Client: The target is profilin from flowering plants (Mesangiospermae), with this sequence: MSWQAYVDDQLMGSGYLSAAAITGHDGGLRAKSSTFPEEIKAIMDGFTEPGLLYQNGVPLGGTKYLVVEATSASIYGKKGAGGIIIRKTVNTIIIGIYNENVSPGNSAMVVEKLGDYLEENGY

The starting minibinder is: HRLSEDELSRVLLERLYEVSKTKSDETIFSEENFLGLFSDEIVANIRMFMAENHLSIDEMIRVMRNQLPVEEEKRERAAQ

The predicted pose of the binder on its target:
């Protein structure tokens, strides 16, 4: 399955995300939905220095998401009724954005399940 | 009056930094004690911010608990 198929079928096809992308740890884009904002810099820095994320939030696409939780593998942010889920695997970063029309738990489950699958397969 | 997100964050962190000098994190960041640290006006702003962003009280406390160490380091560095 291609990277674009993971984005289109697994992430966007779930119906629980309004935008999605998969990058490498260097921020290099592997695939994104057409709805995903163009700027993808600095997410990996947040996994190494989470204090800055907690203080400054996650800026993406003109929106700044308030970080509610950050672990070594995942970052969860909120803005209004929407939010962002960022899952790090061995070689990838999966980014999902959701809006007011979905439950945040379902959006997080979709992102985390793909992350677990990729990690189990060495990605 | 209604505070902006930045104004609210500053007020909360200033108060939490002050209290952290004499109270433990466990005392400060409990659901029983957290809102009691602030005036009624500030609590009203906290509740409006939580409603706007769909935050539970537990999530709001976690946000502030994670922001306080960064504020503490910033203030301690400035004092050197």
């Amino acid at each position: 399955m291609s990277w674009q198929a993971y984005v289109d079928d697994q992430l966007m096809g779930s119906g629980y995300l309004s935008a999605a992308a998969i990058t490498g740890h260097d921020g290099g884009l592997r695939a994104k939905s057409s709805t995903f904002p163009e700027e993808i810099k600095a997410i990996m820095d947040g996994f190494t220095e989470p204090g800055l994320l907690y203080q400054n939030g996650v800026p993406l696409g003109g929106t700044k998401y308030l970080v509610v939780e950050a672990t070594s593998a995942s970052i969860y942010g909120k803005k209004g009724a929407g939010g962002i889920i960022i899952r790090k695997t061995v070689n990838t970063i999966i980014i999902g954005i959701y809006n007011e029309n979905v439950s945040p738990g379902n959006s997080a489950m979709v992102v985390e399940k793909l992350g677990d699958y990729l990690e189990e397969n060495g990605y | 009056h209604r505070l902006s997100e930045d104004e609210l964050s500053r007020v909360l962190l200033e108060r939490l930094y002050e209290v952290s000098k004499t109270k433990s994190d466990e005392t400060i960041f409990s659901e029983e004690n957290f809102l009691g640290l602030f005036s009624d006006e500030i609590v009203a702003n906290i509740r409006m911010f939580m409603a706007e962003n769909h935050l539970s009280i537990d999530e709001m406390i976690r946000v502030m608990r994670n922001q306080l160490p960064v504020e503490e380091e910033k203030r301690e560095r400035a004092a050197q």

Consultant: All structures and effects on binding discussed here are computed predictions, not measurements.

Client: Would you expect F49Y+L55F to help this binder engage the target?

Consultant: No, it should hinder engagement. The binder's Phe49, in helix 3, rests against target Leu66, which Tyr49 only grazes. In the following loop, Phe55 packs against target Leu66 and Lys78 more closely than Leu55 does, but binder Gln67 loses its packing on target Tyr54. Either substitution could be responsible, and neither is kept.

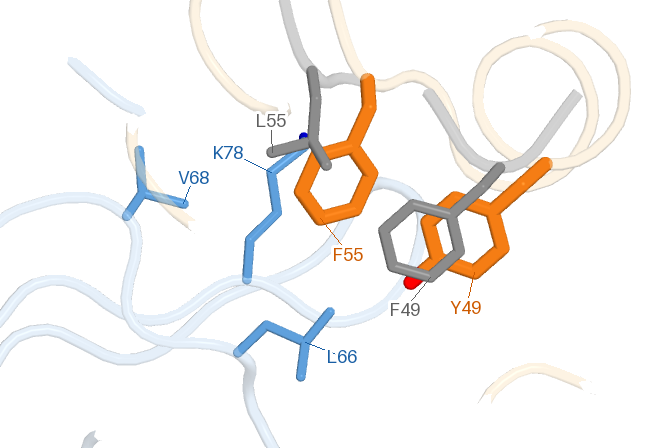
F49Y+L55F near target Leu66, Val68 and Lys78, with old side chains gray, new ones orange and target residues blue. Only one of the repeated predictions is pictured each time, with dashes for its possible hydrogen bonds; the description keeps to bonds found in a majority of the models.

Client: How does E14D+K74N compare with the starting design in affinity?

Consultant: It is predicted to outperform it, and both substitutions carry forward. Binder position 14, in helix 1, has no lasting target contact either way, and position 74, in helix 4, just brushes target Gln55 as Lys or Asn. Binder Arg62 gains a salt bridge to target Glu69, so the benefit may be indirect.

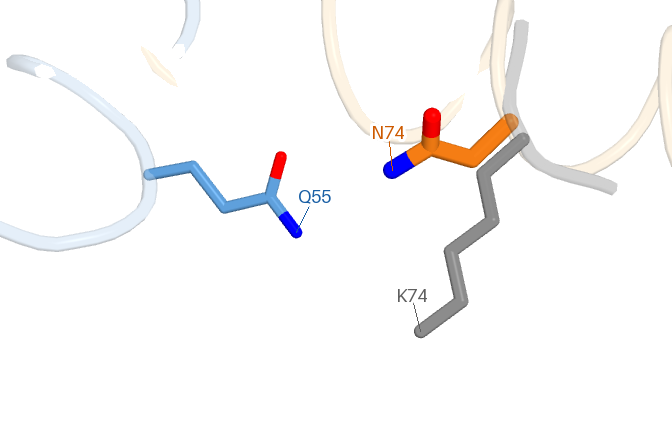
K74N beside target Gln55.

Client: Does N53Q+H54N improve binding, or is it a liability?

Consultant: It's a predicted liability. Binder Gln53 preserves Asn53's hydrogen bond to the backbone of target Gly80, and loop residue 54 still bonds to target Lys78 through the backbone. However, Asn54 lacks the ring that His54 lays against target Ala81, and the salt bridge from binder Glu5 to target Lys79 disappears. Those losses may explain the drop.

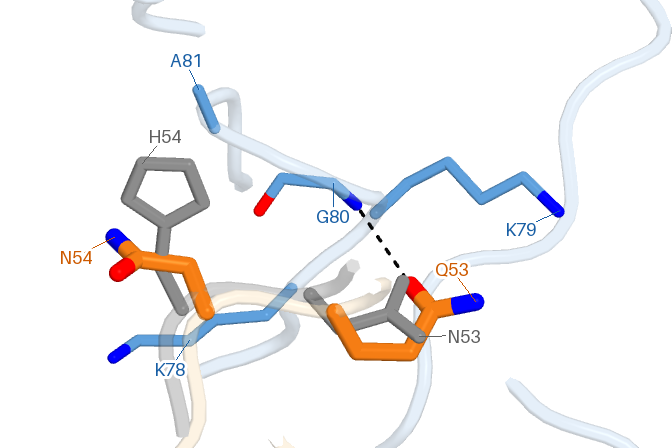
N53Q+H54N near target Lys78, Lys79, Gly80 and Ala81.

Client: After V63A+N74D, how well does this binder bind?

Consultant: Probably far less well, and no reliable pose emerges. The binder's Val63, in helix 4, covers Leu66 and Val68 on a target strand. Alanine may be too small for that hydrophobic patch, though the new negative charge near target Gln55 could also contribute.

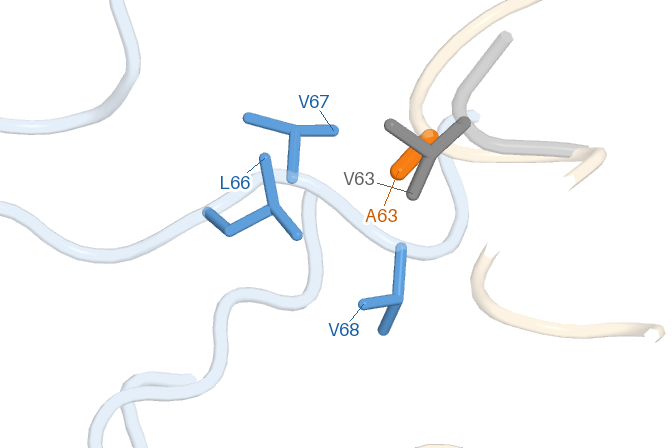
V63A by target Leu66, Val67 and Val68.

Client: Would you expect V70L to help engagement?

Consultant: No, it should hinder it. Like Val70, binder Leu70 sits against Gly51 and Gln55 on a target helix. Farther away, binder Glu5 loses its salt bridge to target Lys79, and binder Glu59 comes off target Val68. The longer side chain may nudge the whole binder out of position.

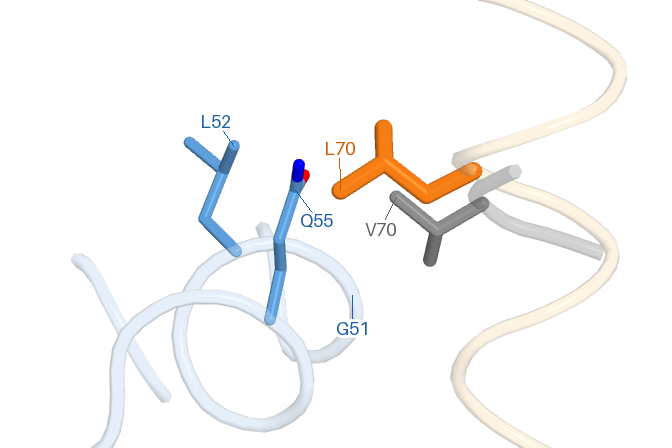
V70L near target Gly51, Leu52 and Gln55.

Client: How does V63Y+V70N compare with the best design so far?

Consultant: Its predicted affinity falls short. Binder Tyr63 reaches target Leu66 but not Val68, and polar Asn70 gives up valine's contacts with target Gly51 and Gln55. Binder Asn53 picks up target Leu66, while binder Arg62 trades its salt bridge for a hydrogen bond to the backbone of target Val68. These changes apparently cannot make up for the two valines.

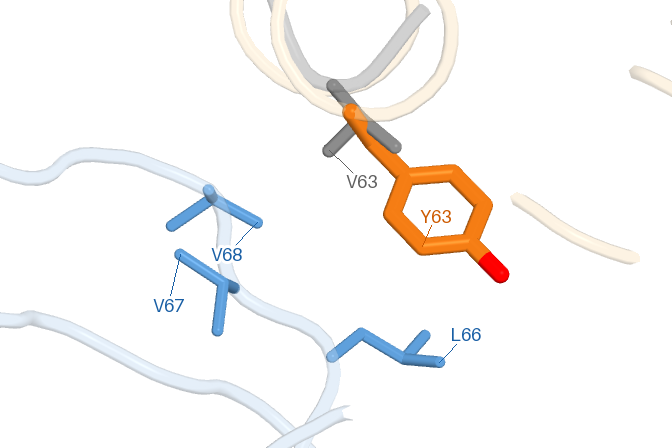
V63Y by target Leu66, Val67 and Val68.

Client: Is F49M+N66S an improvement or a liability?

Consultant: A liability, by prediction. Binder Met49 still meets target Leu66, and Ser66, in the binder's helix 4, still meets target Tyr54. The visible loss is the backbone hydrogen bond between binder His54 and target Lys78, which the contacts don't tie to either substitution.

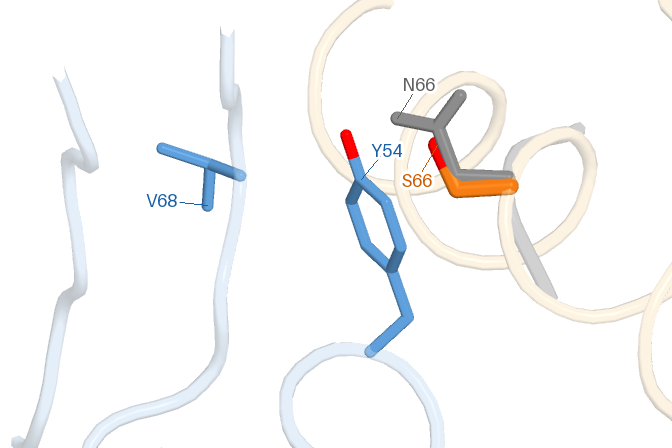
N66S near target Tyr54 and Val68.

Client: How well does the binder bind after H54W+Q67Y?

Consultant: Probably much less well. Binder Trp54 retains histidine's contacts with target Lys78 and Ala81. Binder Tyr67 replaces glutamine's hydrogen bond to the backbone of target Tyr54 with one to that of Gln55, and packs against both residues. Meanwhile, binder Glu5 and Arg62 lose their salt bridges to target Lys79 and Glu69. The larger rings may gain local contact at the expense of overall fit.

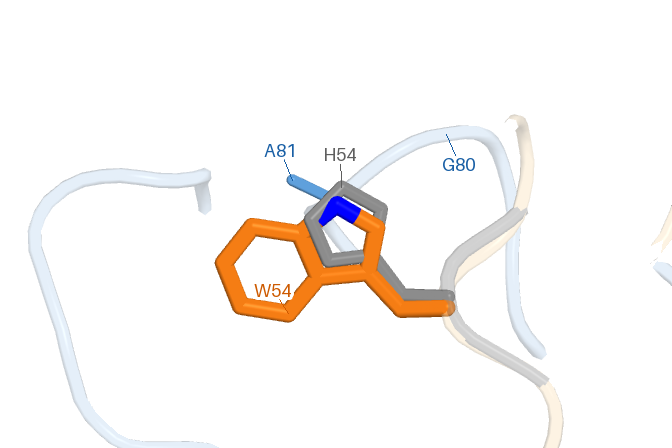
H54W beside target Gly80 and Ala81.

Client: Should E59L help the binder engage?

Consultant: No, it is expected to hinder engagement. Glu59, in the binder's helix 4, lies against target Val68 and forms a salt bridge with target Lys78. Leucine cannot pair with that charge, and the binder adopts a different pose, with Leu59 against target Glu112 and Lys113. The salt bridge may therefore help set where the binder sits.

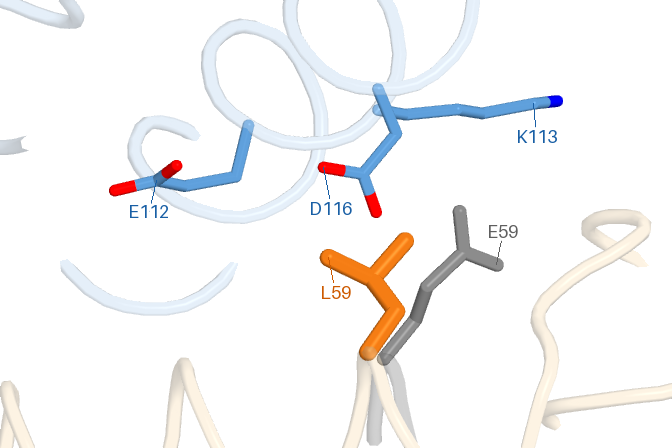
E59L near target Glu112, Lys113 and Asp116, with the old binder laid onto the new pose.

Client: How does N66Y+E72K compare with the best design so far?

Consultant: It outperforms it by a wide margin in predicted affinity, and both substitutions carry forward. Binder Asn66 packs only against target Tyr54, whereas Tyr66 also reaches Val67, Glu69 and Ala70 and hydrogen-bonds to the Ala70 backbone. A large ring with a polar tip seems well suited to spanning the target's helix and strand.

Binder Glu59 and Val70 add packing on target Lys78 and Tyr54, respectively, and binder Arg62 exchanges its salt bridge for a bond to the backbone of target Val68. Binder position 72 has no persistent contact either way, so tyrosine is the likelier cause, though the pair isn't separated here.

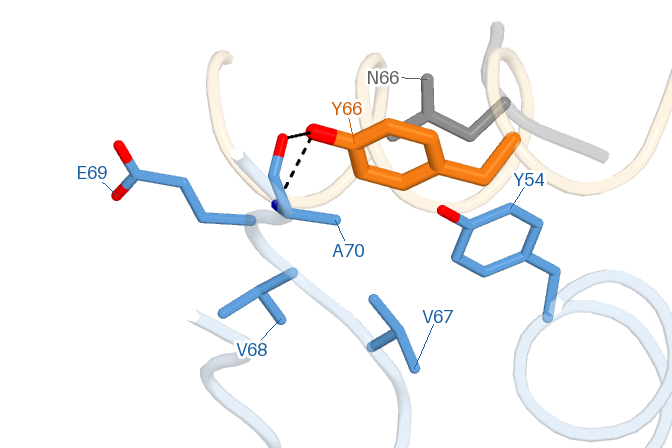
N66Y among target Tyr54, Val67, Val68, Glu69 and Ala70.

Client: Does R62V improve binding, or is it a liability?

Consultant: It's a severe liability in the prediction. Binder Val62 packs against target Val68, but its side chain cannot replace arginine's hydrogen bond to that backbone. Along helix 4, binder Val63 loses target Val68, and binder Gln67 and Val70 lose their hydrogen bond and packing with target Tyr54. Although binder Asn53 gains target Leu66, the helix seems to need arginine to hold it in place.

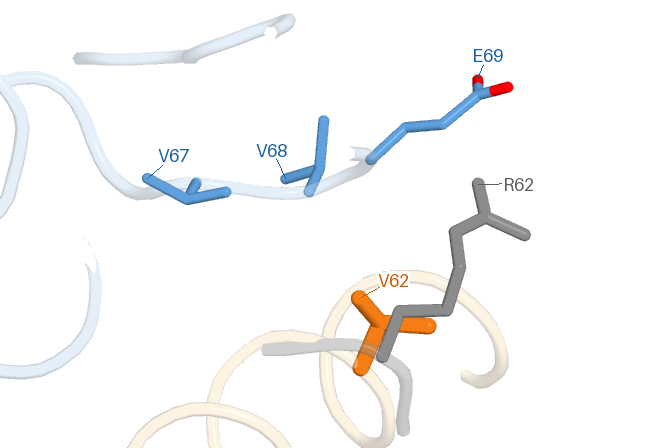
R62V by target Val67, Val68 and Glu69.

Client: After R62Y+V63Q, how well does it bind?

Consultant: Probably far less well, with no dependable pose. Both original binder residues engage target Val68, Arg62 by a hydrogen bond and Val63 by hydrophobic packing. A rigid ring and a polar amide may be poor stand-ins, but their separate effects are unknown.

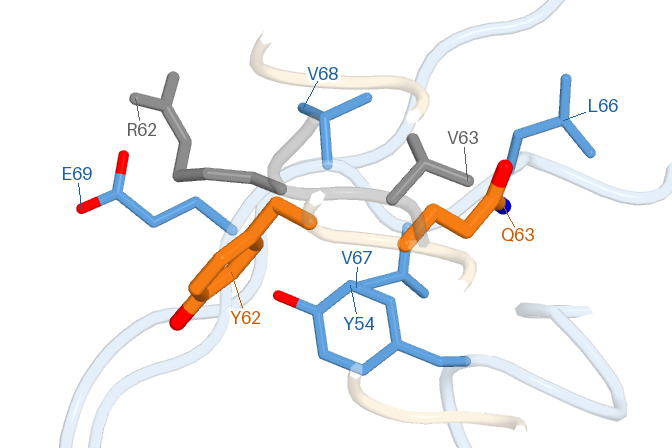
R62Y+V63Q near target Tyr54, Leu66, Val68 and Glu69.

Client: Would you expect Y66D to help?

Consultant: No, it should greatly hinder engagement, and the binder's placement becomes uncertain. Aspartate lacks the ring with which binder Tyr66 spans target Tyr54 to Ala70, and it would put a negative charge near target Glu69. This single substitution supports tyrosine's importance, though lost packing and repulsion could both matter.

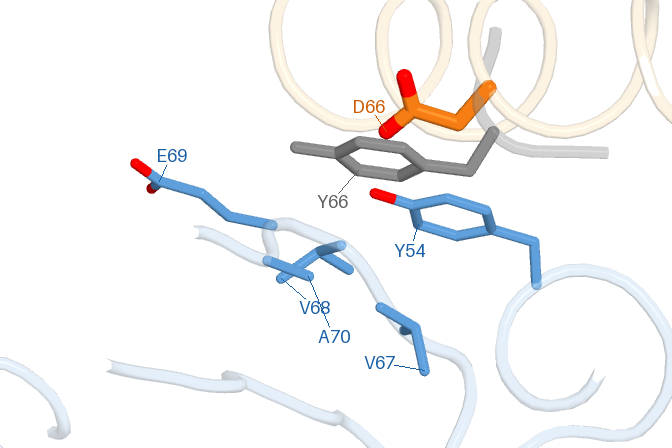
Y66D among target Tyr54, Val67, Glu69 and Ala70.

Client: Where does Q67R stand against the best design so far?

Consultant: It outperforms it in predicted affinity and is kept. Binder Arg67 hydrogen-bonds to the backbone of target Tyr54, as glutamine does, and arginine is generally a good donor to backbone carbonyls. Binder Asn53 gains packing on target Leu66, but that also occurs in poorer designs, so the contacts don't fully explain the gain.

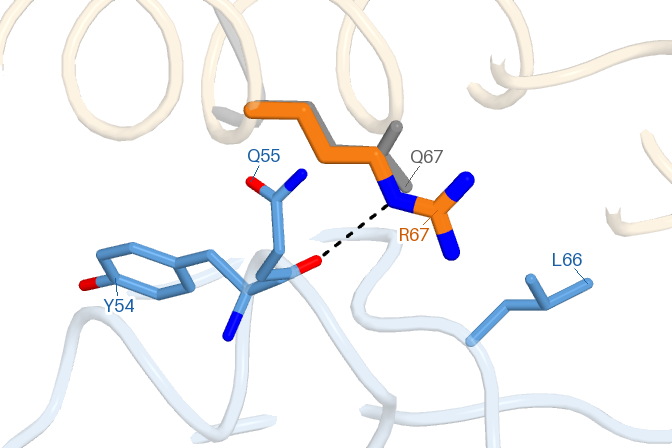
Q67R near target Tyr54, Gln55 and Leu66.

Client: Is E5M+E59L a benefit or a liability?

Consultant: It's a major predicted liability, leaving no credible pose. Binder Glu5, in helix 1, pairs with target Lys79, while binder Glu59 pairs with Lys78 and packs against it and Val68. Neither hydrophobic replacement can form a salt bridge. E59L is unfavorable alone in the earlier design, so the share due to E5M is unclear.

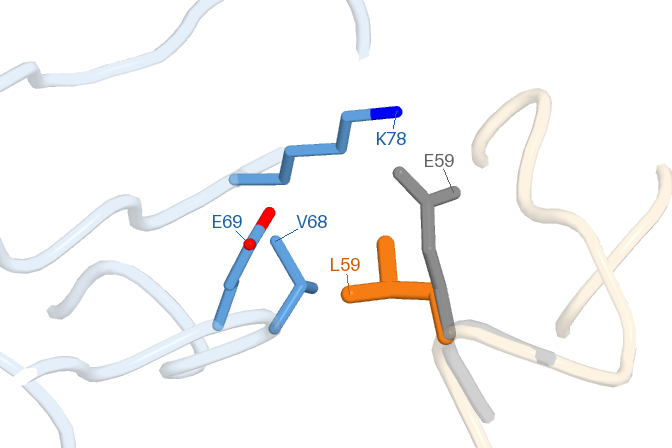
E59L near target Val68, Glu69 and Lys78, with the variant laid onto the earlier design's pose.

Client: And after Y66N+R67L, how well does it bind?

Consultant: Probably much less well. Binder Asn66 retains only target Tyr54 from tyrosine's broad footprint, and binder Leu67 touches Tyr54 without the hydrogen bond. Binder Arg62 returns from the target's Val68 backbone to Glu69, and binder Val63 regains target Leu66, but binder Asn53 and Glu59 lose packing. Both substitutions plausibly contribute.

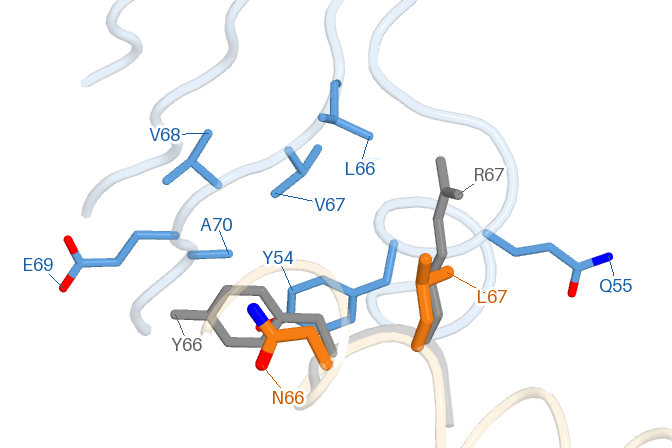
Y66N+R67L near target Tyr54, Val67, Glu69 and Ala70.

Client: Which design is best overall?

Consultant: The one carrying E14D+N66Y+Q67R+E72K+K74N. It has a confidently modelled interface and is predicted to bind far better than the start. Its sequence is: HRLSEDELSRVLLDRLYEVSKTKSDETIFSEENFLGLFSDEIVANIRMFMAENHLSIDEMIRVMRYRLPVEKENRERAAQ

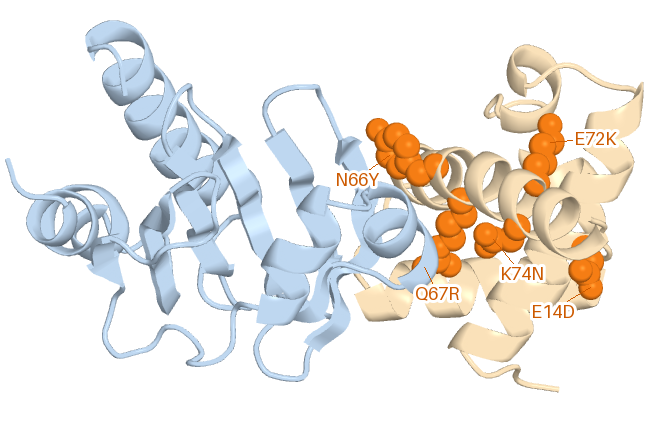
The final complex, with the target pale blue, the binder pale orange and side chains that differ from the start as orange spheres.

Client: What does this target want from a binder?

Consultant: The predictions favor an interface carried mainly by the binder's helix 4. They prefer tyrosine at 66, spanning target Tyr54 and the strand around Ala70, and arginines at 62 and 67, bonding to the backbones of target Val68 and Tyr54. Compact valines suit 63, over target Val68, and 70, against target Gly51, Tyr54 and Gln55.

Binder Glu59 and, less certainly, Glu5 supply negative charges for target Lys78 and Lys79. Binder Phe49, Asn53, His54 and Leu55 provide support around target Leu66 and Lys78 to Ala81, though they are only varied in pairs.

The predictions argue against small polar or acidic residues at binder position 66, hydrophobic replacements at 59 or 62, and extra bulk at 70. Paired substitutions also suggest caution about replacing Val63 or putting larger rings at 54 and 67.